Single substitutions in a minibinder against a Chloroflexota histidine kinase domain protein

The target is a signal transduction histidine kinase dimerisation/phosphoacceptor domain-containing protein from Chloroflexota.

Target sequence: MEALRQAFEAIIAACDTLLKSSLTEQQQGDVLAMRQAVQDISKHVDSAAAQLPKPPTNLVATVRSPLTILIGYAEVLLDRTTLDDTQRHHVATILREARPLLSQIENAFGLDQDRTEPLA

Starting sequence of the 70-residue binder: SITDAELNRLIDRFQEAVRAGDLDAMQAVIDELEEALEEAPEDQPERAYELQKLLQHFERMRQYVAEAQQ

In silico complex, binder last:
């Protein structure tokens, strides 16, 4: 649980730092979408944690869409837009924290089964 | 109506298409999501909202890839 909270905080902090930088209007909208997505994931995780020791079995399905939005924009910003070195560092931090997040959620709530890893 | 498993497969296909820069594959996923939205049950507004959000963001991501290839 603590590792998940640290990941969410790192992503939100990187989003907030990016929003203070010189982004294009389109990039600013993308970062706002990422921040909303991680806030949505965090809210679902907090709700599931309150239900322990019996978390909802649909948590993984519930977080898939916002996680896809988060990772998708981070990849597009890095690969398809112009960022300065500091901005690129922060987007790379978001992506690095977000990619293992589904597995980390599964592990934290004992929901991982013999399933494929869809976000590789 | 679309199941969670079907939606997850569309999501995986879109991510692969973005990474490959495959605009046609991205559009194919968008078209399938639009069909799923048209067929979404009226008594499941949360699913329709989820599909609308995905479509909005996937269309924007496709536009980024298209602009980068120009």
């Amino acid at each position: 649980m603590e590792a998940l909270r640290q990941a969410f905080e790192a992503i939100i902090a990187a989003c907030d730092t990016l929003l203070k930088s010189s982004l294009t209007e389109q990039q600013q909208g993308d970062v706002l979408a990422m921040r909303q997505a991680v806030q949505d994931i965090s809210k679902h995780v907090d709700s599931a944690a309150a239900q322990l020791p019996k978390p909802p079995t649909n948590l993984v399905a519930t977080v898939r869409s916002p996680l896809t939005i988060l990772i998708g924009y981070a990849e597009v910003l890095l690969d398809r837009t112009t960022l300065d070195d500091t901005q690129r560092h922060h987007v790379a931090t978001i992506l690095r924290e977000a990619r293992p997040l589904l597995s980390q959620i599964e592990n934290a709530f004992g929901l991982d089964q013999d399933r494929t890893e869809p976000l590789a | 109506s679309i199941t969670d498993a079907e939606l997850n497969r569309l999501i995986d296909r879109f991510q692969e298409a973005v990474r490959a820069g495959d605009l046609d594959a991205m559009q194919a996923v968008i078209d399938e999501l639009e069909e799923a939205l048209e067929e979404a049950p009226e008594d499941q507004p949360e699913r329709a909202y989820e599909l609308q959000k995905l479509l909005q963001h996937f269309e924007r991501m496709r536009q980024y890839v298209a602009e980068a290839q120009q």

Every structure and every effect on binding described here is predicted by computation, not measured.

The first step, p.Asp12Tyr, leaves the binder less likely to bind, by the model, than the starting design. Asp12, in the binder's first helix, forms a salt bridge with target Arg64. Tyrosine is bulky and uncharged, and it rests against target Glu117 instead. That contact apparently cannot replace the close fit of aspartate to the arginine, and the starting design remains the baseline.

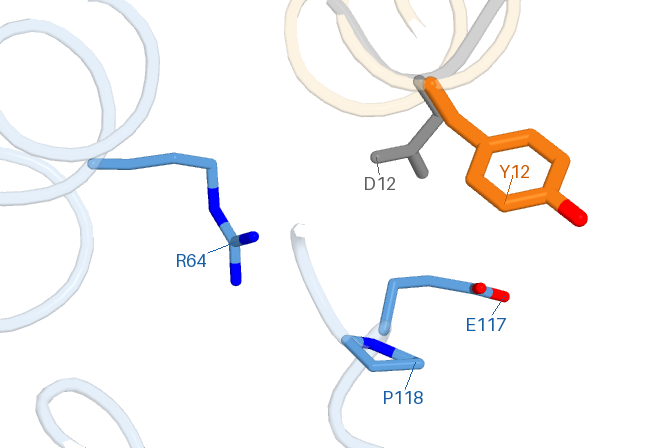
The p.Asp12Tyr site with target Arg64, Glu117 and Pro118; in the close-ups, the old side chain is gray, the new one orange and target residues blue. Each close-up shows one of several predicted models, with close polar atoms joined by dashes; the text goes by what most predictions agree on, which may be fewer bonds.

With p.Asn8Ser, one turn earlier in the same helix, the model finds binding more likely. Asn8 only grazes target Arg64, whereas the smaller serine packs against it. Binder Ile11 also comes into contact with Arg64, and binder Gln15 exchanges its packing on target Thr68 for a hydrogen bond. A shorter polar side chain may let this helix settle more closely around the arginine. The substitution is kept, and this design becomes the baseline.

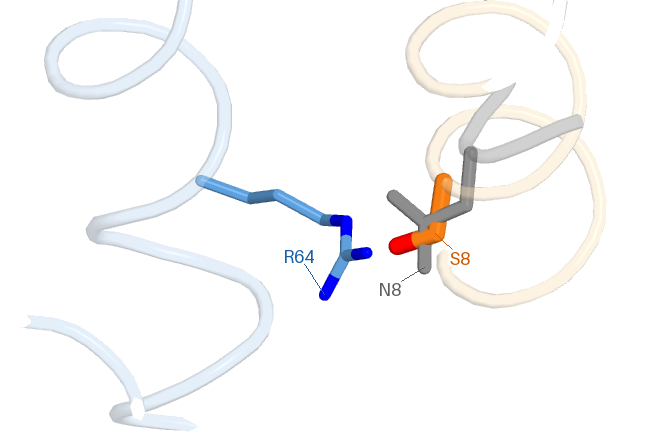
The p.Asn8Ser site with target Arg64.

On the new baseline, p.Asp12Ala lowers the modelled likelihood of binding. Alanine's methyl group has neither the charge nor the reach to pair with target Arg64, and it makes no lasting contact. Binder Asp4 also leaves target Ala61, binder Gln15 loses its hydrogen bond to target Thr68, and binder Leu54 leaves target Ile69. These losses suggest that Asp12 helps position more than its immediate neighbours. Aspartate stays.

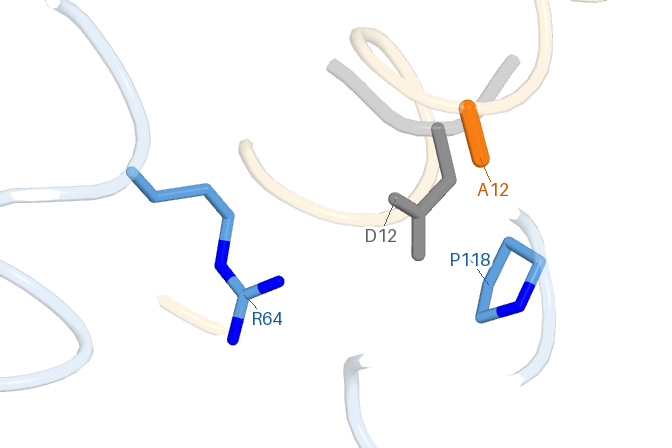
The p.Asp12Ala site with target Arg64 and Pro118.

In the binder's third helix, p.Tyr64Asp gives a design far less likely to bind, by the model. Tyr64 lies across target Gln26, Asp30, Val76 and Thr81 and hydrogen bonds to Asp30. Aspartate packs on and hydrogen bonds to Gln26, but gives up the rest and brings a negative charge close to Asp30. Binder Arg19 gains a backbone hydrogen bond with target Arg80, while binder Asp4, Ser8 and Asp12 lose contacts, including the salt bridge to target Arg64. Lost ring surface and charge repulsion probably both contribute, and the tyrosine is retained.

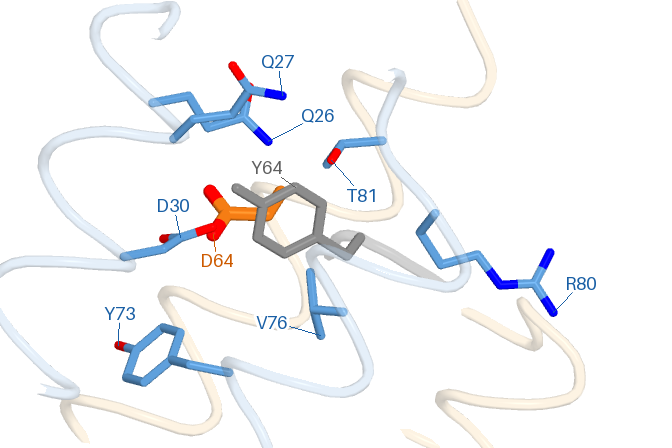
The p.Tyr64Asp site with target Gln26, Asp30, Tyr73, Val76, Arg80 and Thr81.

Predicted binding also becomes far less likely with p.Arg60Phe. In the baseline, this third-helix arginine forms a salt bridge with target Asp30, hydrogen bonds to the backbone of target Gln26 and packs on target Tyr73. The variant cannot be placed on the target with confidence, so its contacts are unknown. Phenylalanine offers neither a positive charge nor a hydrogen bond donor on its side chain, which plausibly makes it a poor match for this polar site. The baseline is unchanged.

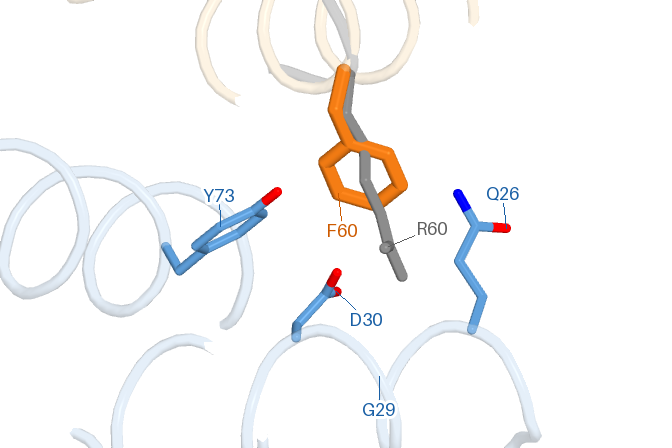
The p.Arg60Phe variant laid onto the baseline's pose, with target Gln26, Gly29, Asp30 and Tyr73.

The substitution p.Asp12Gln makes the binder less likely to bind, according to the model. Glutamine is polar, but longer than aspartate and neutral. It loses the salt bridge to target Arg64 and merely brushes target Pro118, while the hydrogen bond from binder Gln15 to target Thr68 disappears. Polarity alone seems insufficient here, and the substitution is dropped.

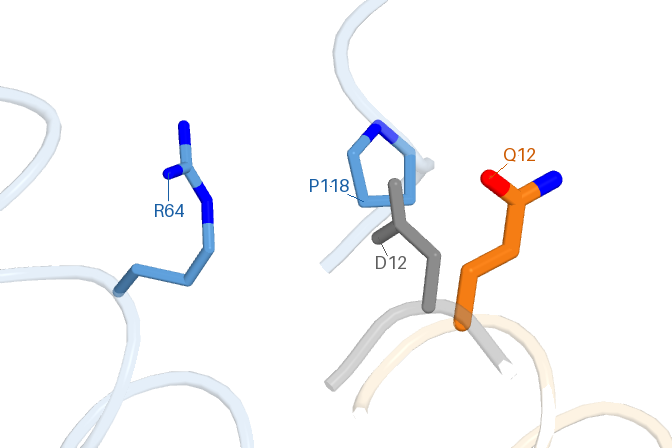
The p.Asp12Gln site with target Arg64 and Pro118.

After p.Val65Ala, the model rates binding as much less likely. Val65, near the end of the binder's third helix, packs on target Arg80, and the shorter alanine has no steady partner. Binder Gln15 loses its hydrogen bond to target Thr68, and binder Lys53 its salt bridge with target Asp40. Binder Arg19 moves away from the like charge of target Arg99, but any relief is evidently too small. Valine's extra bulk may support this end of the interface or the binder's own fold, and it is kept.

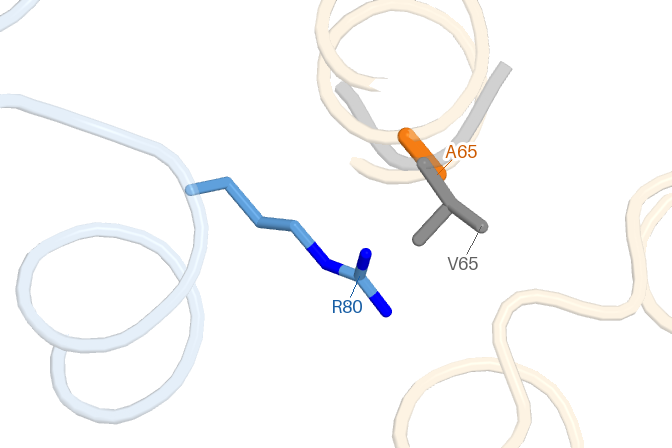
The p.Val65Ala site with target Arg80.

The next step, p.Ile11Pro, sharply reduces the predicted likelihood of binding. Proline packs on target Arg64 and Thr68 just as isoleucine does, so the partners at this position do not explain the result. However, proline lacks a backbone amide hydrogen and tends to bend a helix. Distortion of the binder's first helix would fit the accompanying loss of contacts from its Asp4, Ser8 and Gln15. The baseline keeps Ile11.

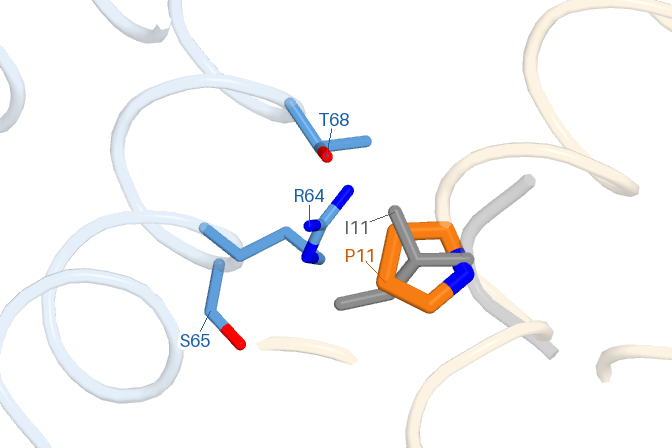
The p.Ile11Pro site with target Arg64, Ser65 and Thr68.

At the adjacent position, p.Asp12Pro yields a binder that is far less likely to bind, by the model. The salt bridge to target Arg64 goes, and proline finds no stable contact. Binder Ser8 and Gln15 lose their contacts, and binder Glu50 stops packing on target Ser65. New contacts from binder Arg19 to target Arg80 and from binder Leu54 to target Thr68 do not compensate. The drop exceeds that for alanine, probably because helix strain adds to the loss of aspartate. The variant is discarded.

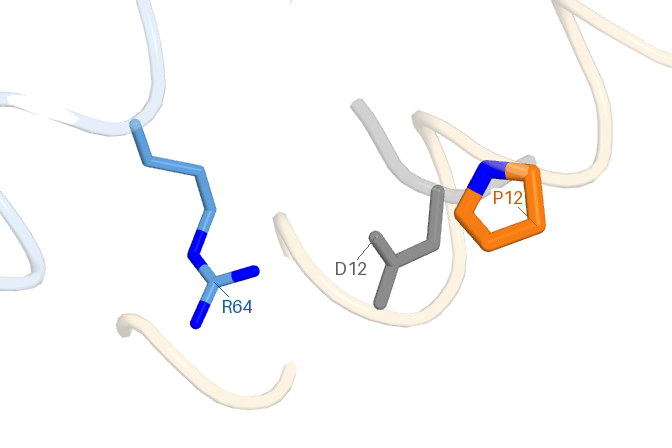
The p.Asp12Pro site with target Arg64.

For p.Leu54Ile, the computed chance of binding falls steeply. Leu54, in the binder's third helix, packs on target Ser65 and Ile69. Isoleucine retains Ser65 but loses Ile69, and binder Gln15 no longer hydrogen bonds to target Thr68. The two side chains have the same size and similar hydrophobicity, but isoleucine branches closer to the backbone. Shape therefore appears to matter at this site, and leucine remains.

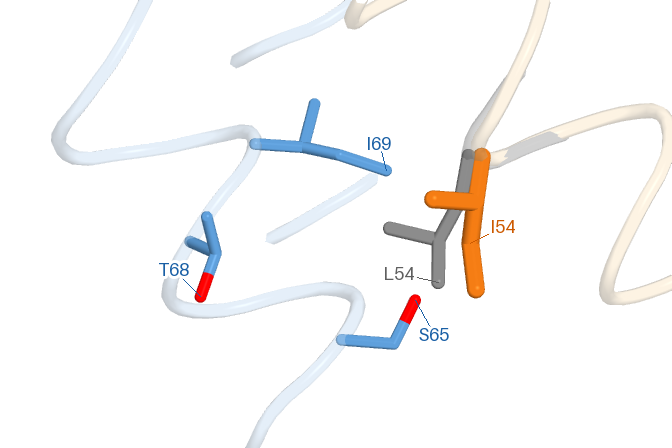
The p.Leu54Ile site with target Ser65, Thr68 and Ile69.

A design carrying p.Asp12Glu is less likely to bind than the baseline, by the model. Glutamate preserves the salt bridge with target Arg64, while binder Gln15 switches from hydrogen bonding to packing on target Thr68. Charge is thus not the whole requirement. The additional methylene may change the geometry of the ion pair or make it more flexible, although the contacts do not settle this. Asp12 is again retained.

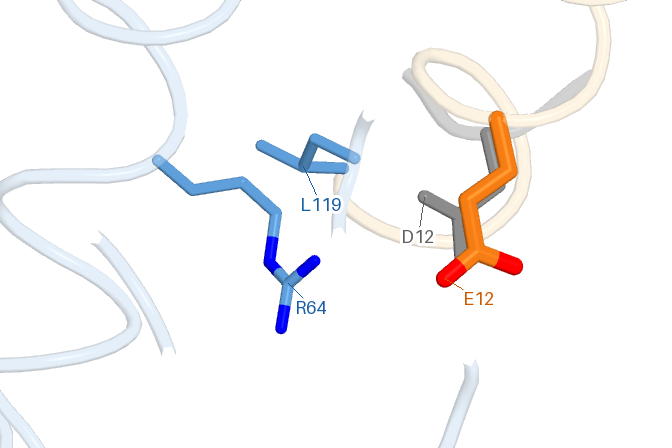
The p.Asp12Glu site with target Arg64 and Leu119.

With p.Glu50His, in the third helix, modelled binding is far less likely. Histidine, like glutamate, packs on and hydrogen bonds to target Ser65, so the local contacts give no explanation. Elsewhere, binder Lys53 loses its salt bridge with target Asp40, and binder Gln15 trades its hydrogen bond to target Thr68 for packing. Replacing a flexible acid with a mostly neutral ring may shift the helix or disturb nearby charges. Glutamate stays in the baseline.

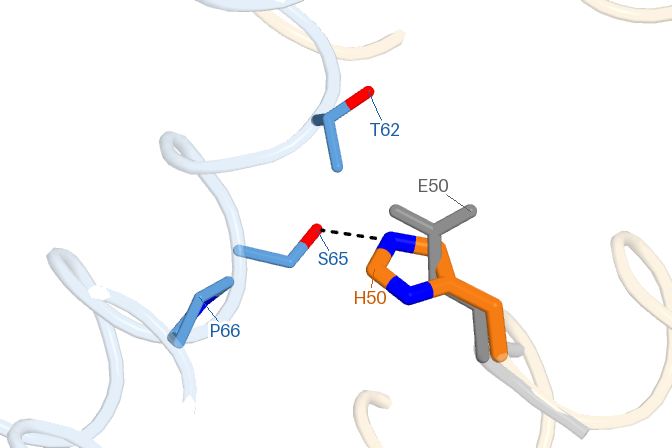
The p.Glu50His site with target Thr62, Ser65 and Pro66.

The first-helix substitution p.Gln15His is predicted to make binding less likely. Histidine maintains the hydrogen bond that glutamine makes to target Thr68 and adds packing on Thr68 and target Ile71. The contacts do not account for the decline, which shows that touching more of the target need not improve a design. The substitution is not carried forward.

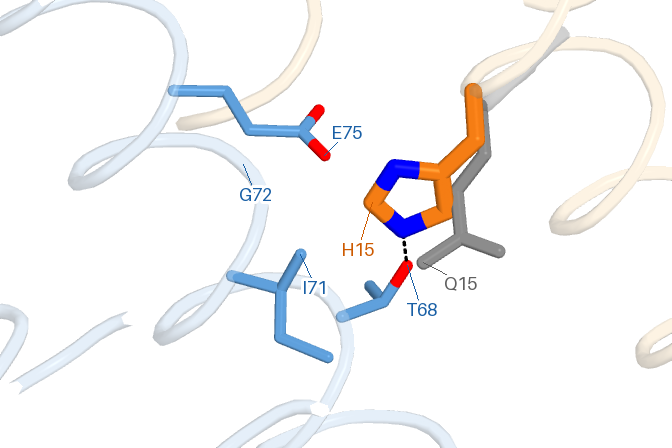
The p.Gln15His site with target Thr68, Ile71, Gly72 and Glu75.

Near the start of the first helix, p.Asp4Leu makes the binder much less likely to bind, by the model. Aspartate packs on target Ala61, and leucine extends that contact to Asn58 in a target loop. Binder Ile11 gains packing on target Ser65, but binder Glu50 loses it, and binder Ser8 stops packing on target Arg64. A larger hydrophobic group may displace the binder at this edge or suit the beginning of a helix less well than a small polar one. Asp4 is kept.

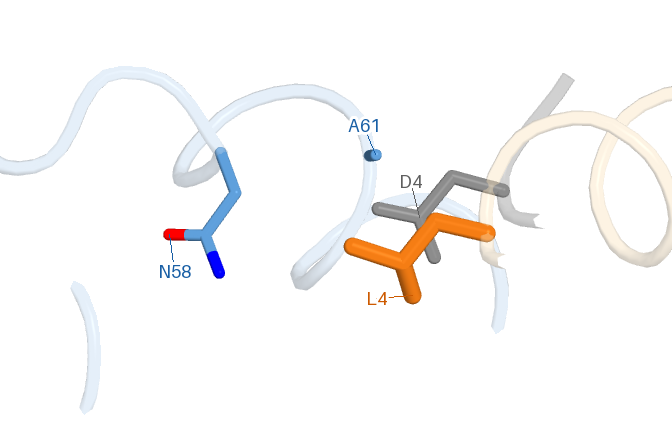
The p.Asp4Leu site with target Asn58 and Ala61.

The model finds the binder more likely to bind with p.His57Phe. His57, in the third helix, packs on target Ile69 and Tyr73 and hydrogen bonds to Tyr73. Phenylalanine gives up that bond but extends the packing to target Thr68 and Gly72. Glycine's lack of a side chain leaves room on the target helix, which a larger, nonpolar ring probably fills better. Binder Tyr49 now packs on and hydrogen bonds to target Asp40, and binder Tyr64 reaches target Arg80. The improvement comes despite the loss of Ser8's packing on target Arg64, Gln15's hydrogen bond to target Thr68 and Val18's backbone hydrogen bond with target Arg80. Phe57 joins Ser8 in the new baseline.

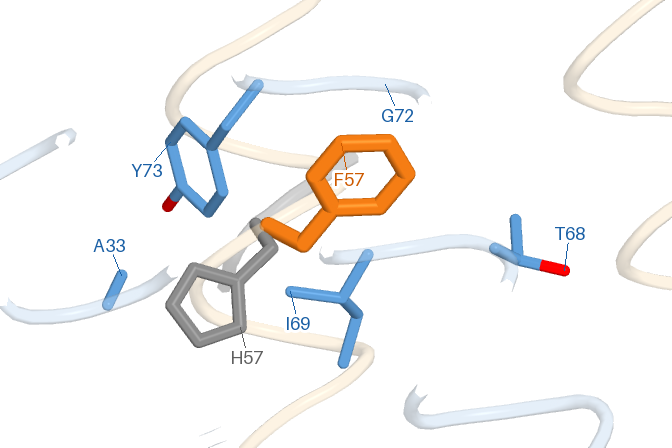
The p.His57Phe site with target Ala33, Thr68, Ile69, Gly72 and Tyr73.

Relative to this baseline, p.Phe57Val is far less likely to bind, by the model. Valine still touches target Ile69 and Tyr73 but no longer reaches Thr68 or Gly72. Binder Met61 picks up a contact with Gly72, while binder Tyr49 stops packing on target Asp40 and binder Leu54 on target Ile69. Hydrophobicity alone seems inadequate without the breadth of an aromatic ring, and phenylalanine is retained.

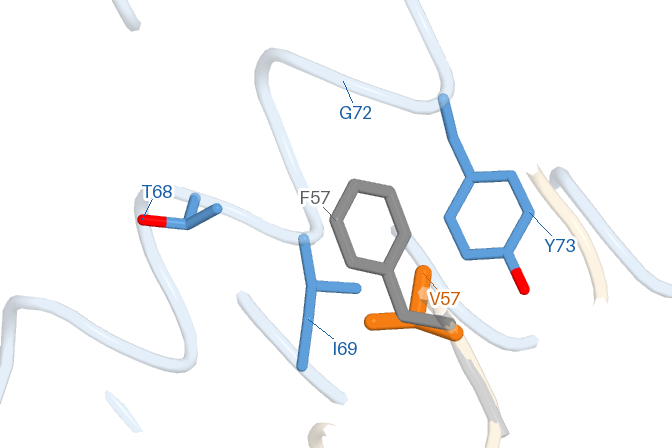
The p.Phe57Val site with target Thr68, Ile69, Gly72 and Tyr73.

With p.Asp4Ser, the design is about as likely to bind as the baseline, by the model. Serine makes only glancing contact with target Ala61, where aspartate packs, and binder Leu54 loses its contact with target Ser65. Together with the leucine result, this suggests that the position needs a small polar residue more than a negative charge. With no clear gain, the baseline stands.

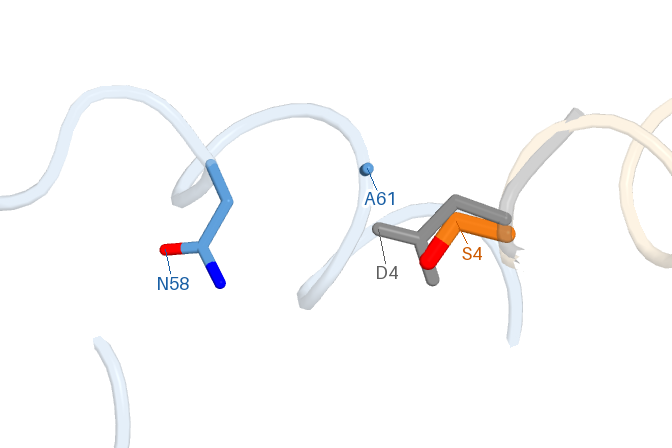
The p.Asp4Ser site with target Asn58 and Ala61.

The best design carries p.Asn8Ser and p.His57Phe. By the model, it is far more likely to bind than the starting design, and its interface is predicted with confidence. In this complex, binder Ser8 hydrogen bonds to target Arg64.

Final binder sequence: SITDAELSRLIDRFQEAVRAGDLDAMQAVIDELEEALEEAPEDQPERAYELQKLLQFFERMRQYVAEAQQ

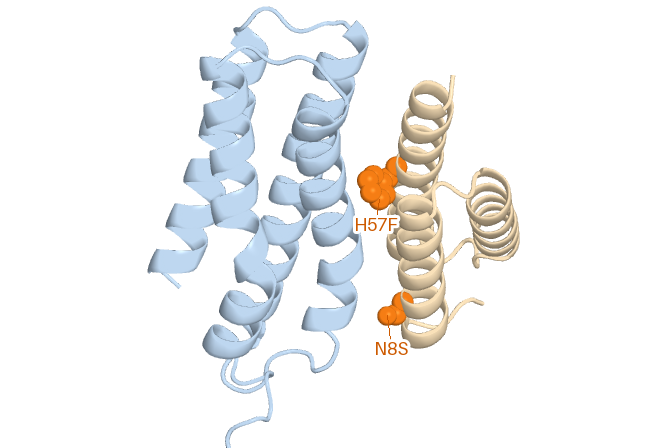
The whole final complex, with the target in pale blue, the binder in pale orange and the side chains that differ from the start as orange spheres.

The predictions favor a binder whose third helix covers the target surface from Ser65 to Thr81. They point to a broad, nonpolar ring at binder position 57, over target Thr68, Ile69, Gly72 and Tyr73, and to leucine at 54 against target Ser65 and Ile69. Binder Arg60 and Tyr64 suit target Asp30, supplying a positive charge and a hydrogen bond while also packing on nearby residues. Glutamate is preferred to histidine at binder position 50, and valine to alanine at 65, although Val65 is not among the final contacts. Binder Tyr49 and Met61 also touch the target, but no substitution tests them.

In the first helix, the predictions favor serine at position 8 and specifically aspartate at 12, both facing target Arg64, with Ile11 against target Thr68. They prefer glutamine to histidine at binder position 15 and accept aspartate or serine at 4. They argue against proline within this helix, a bulky hydrophobic residue at 4, small or beta-branched replacements at 54 and 57, and either an acid or the loss of a positive charge beside target Asp30.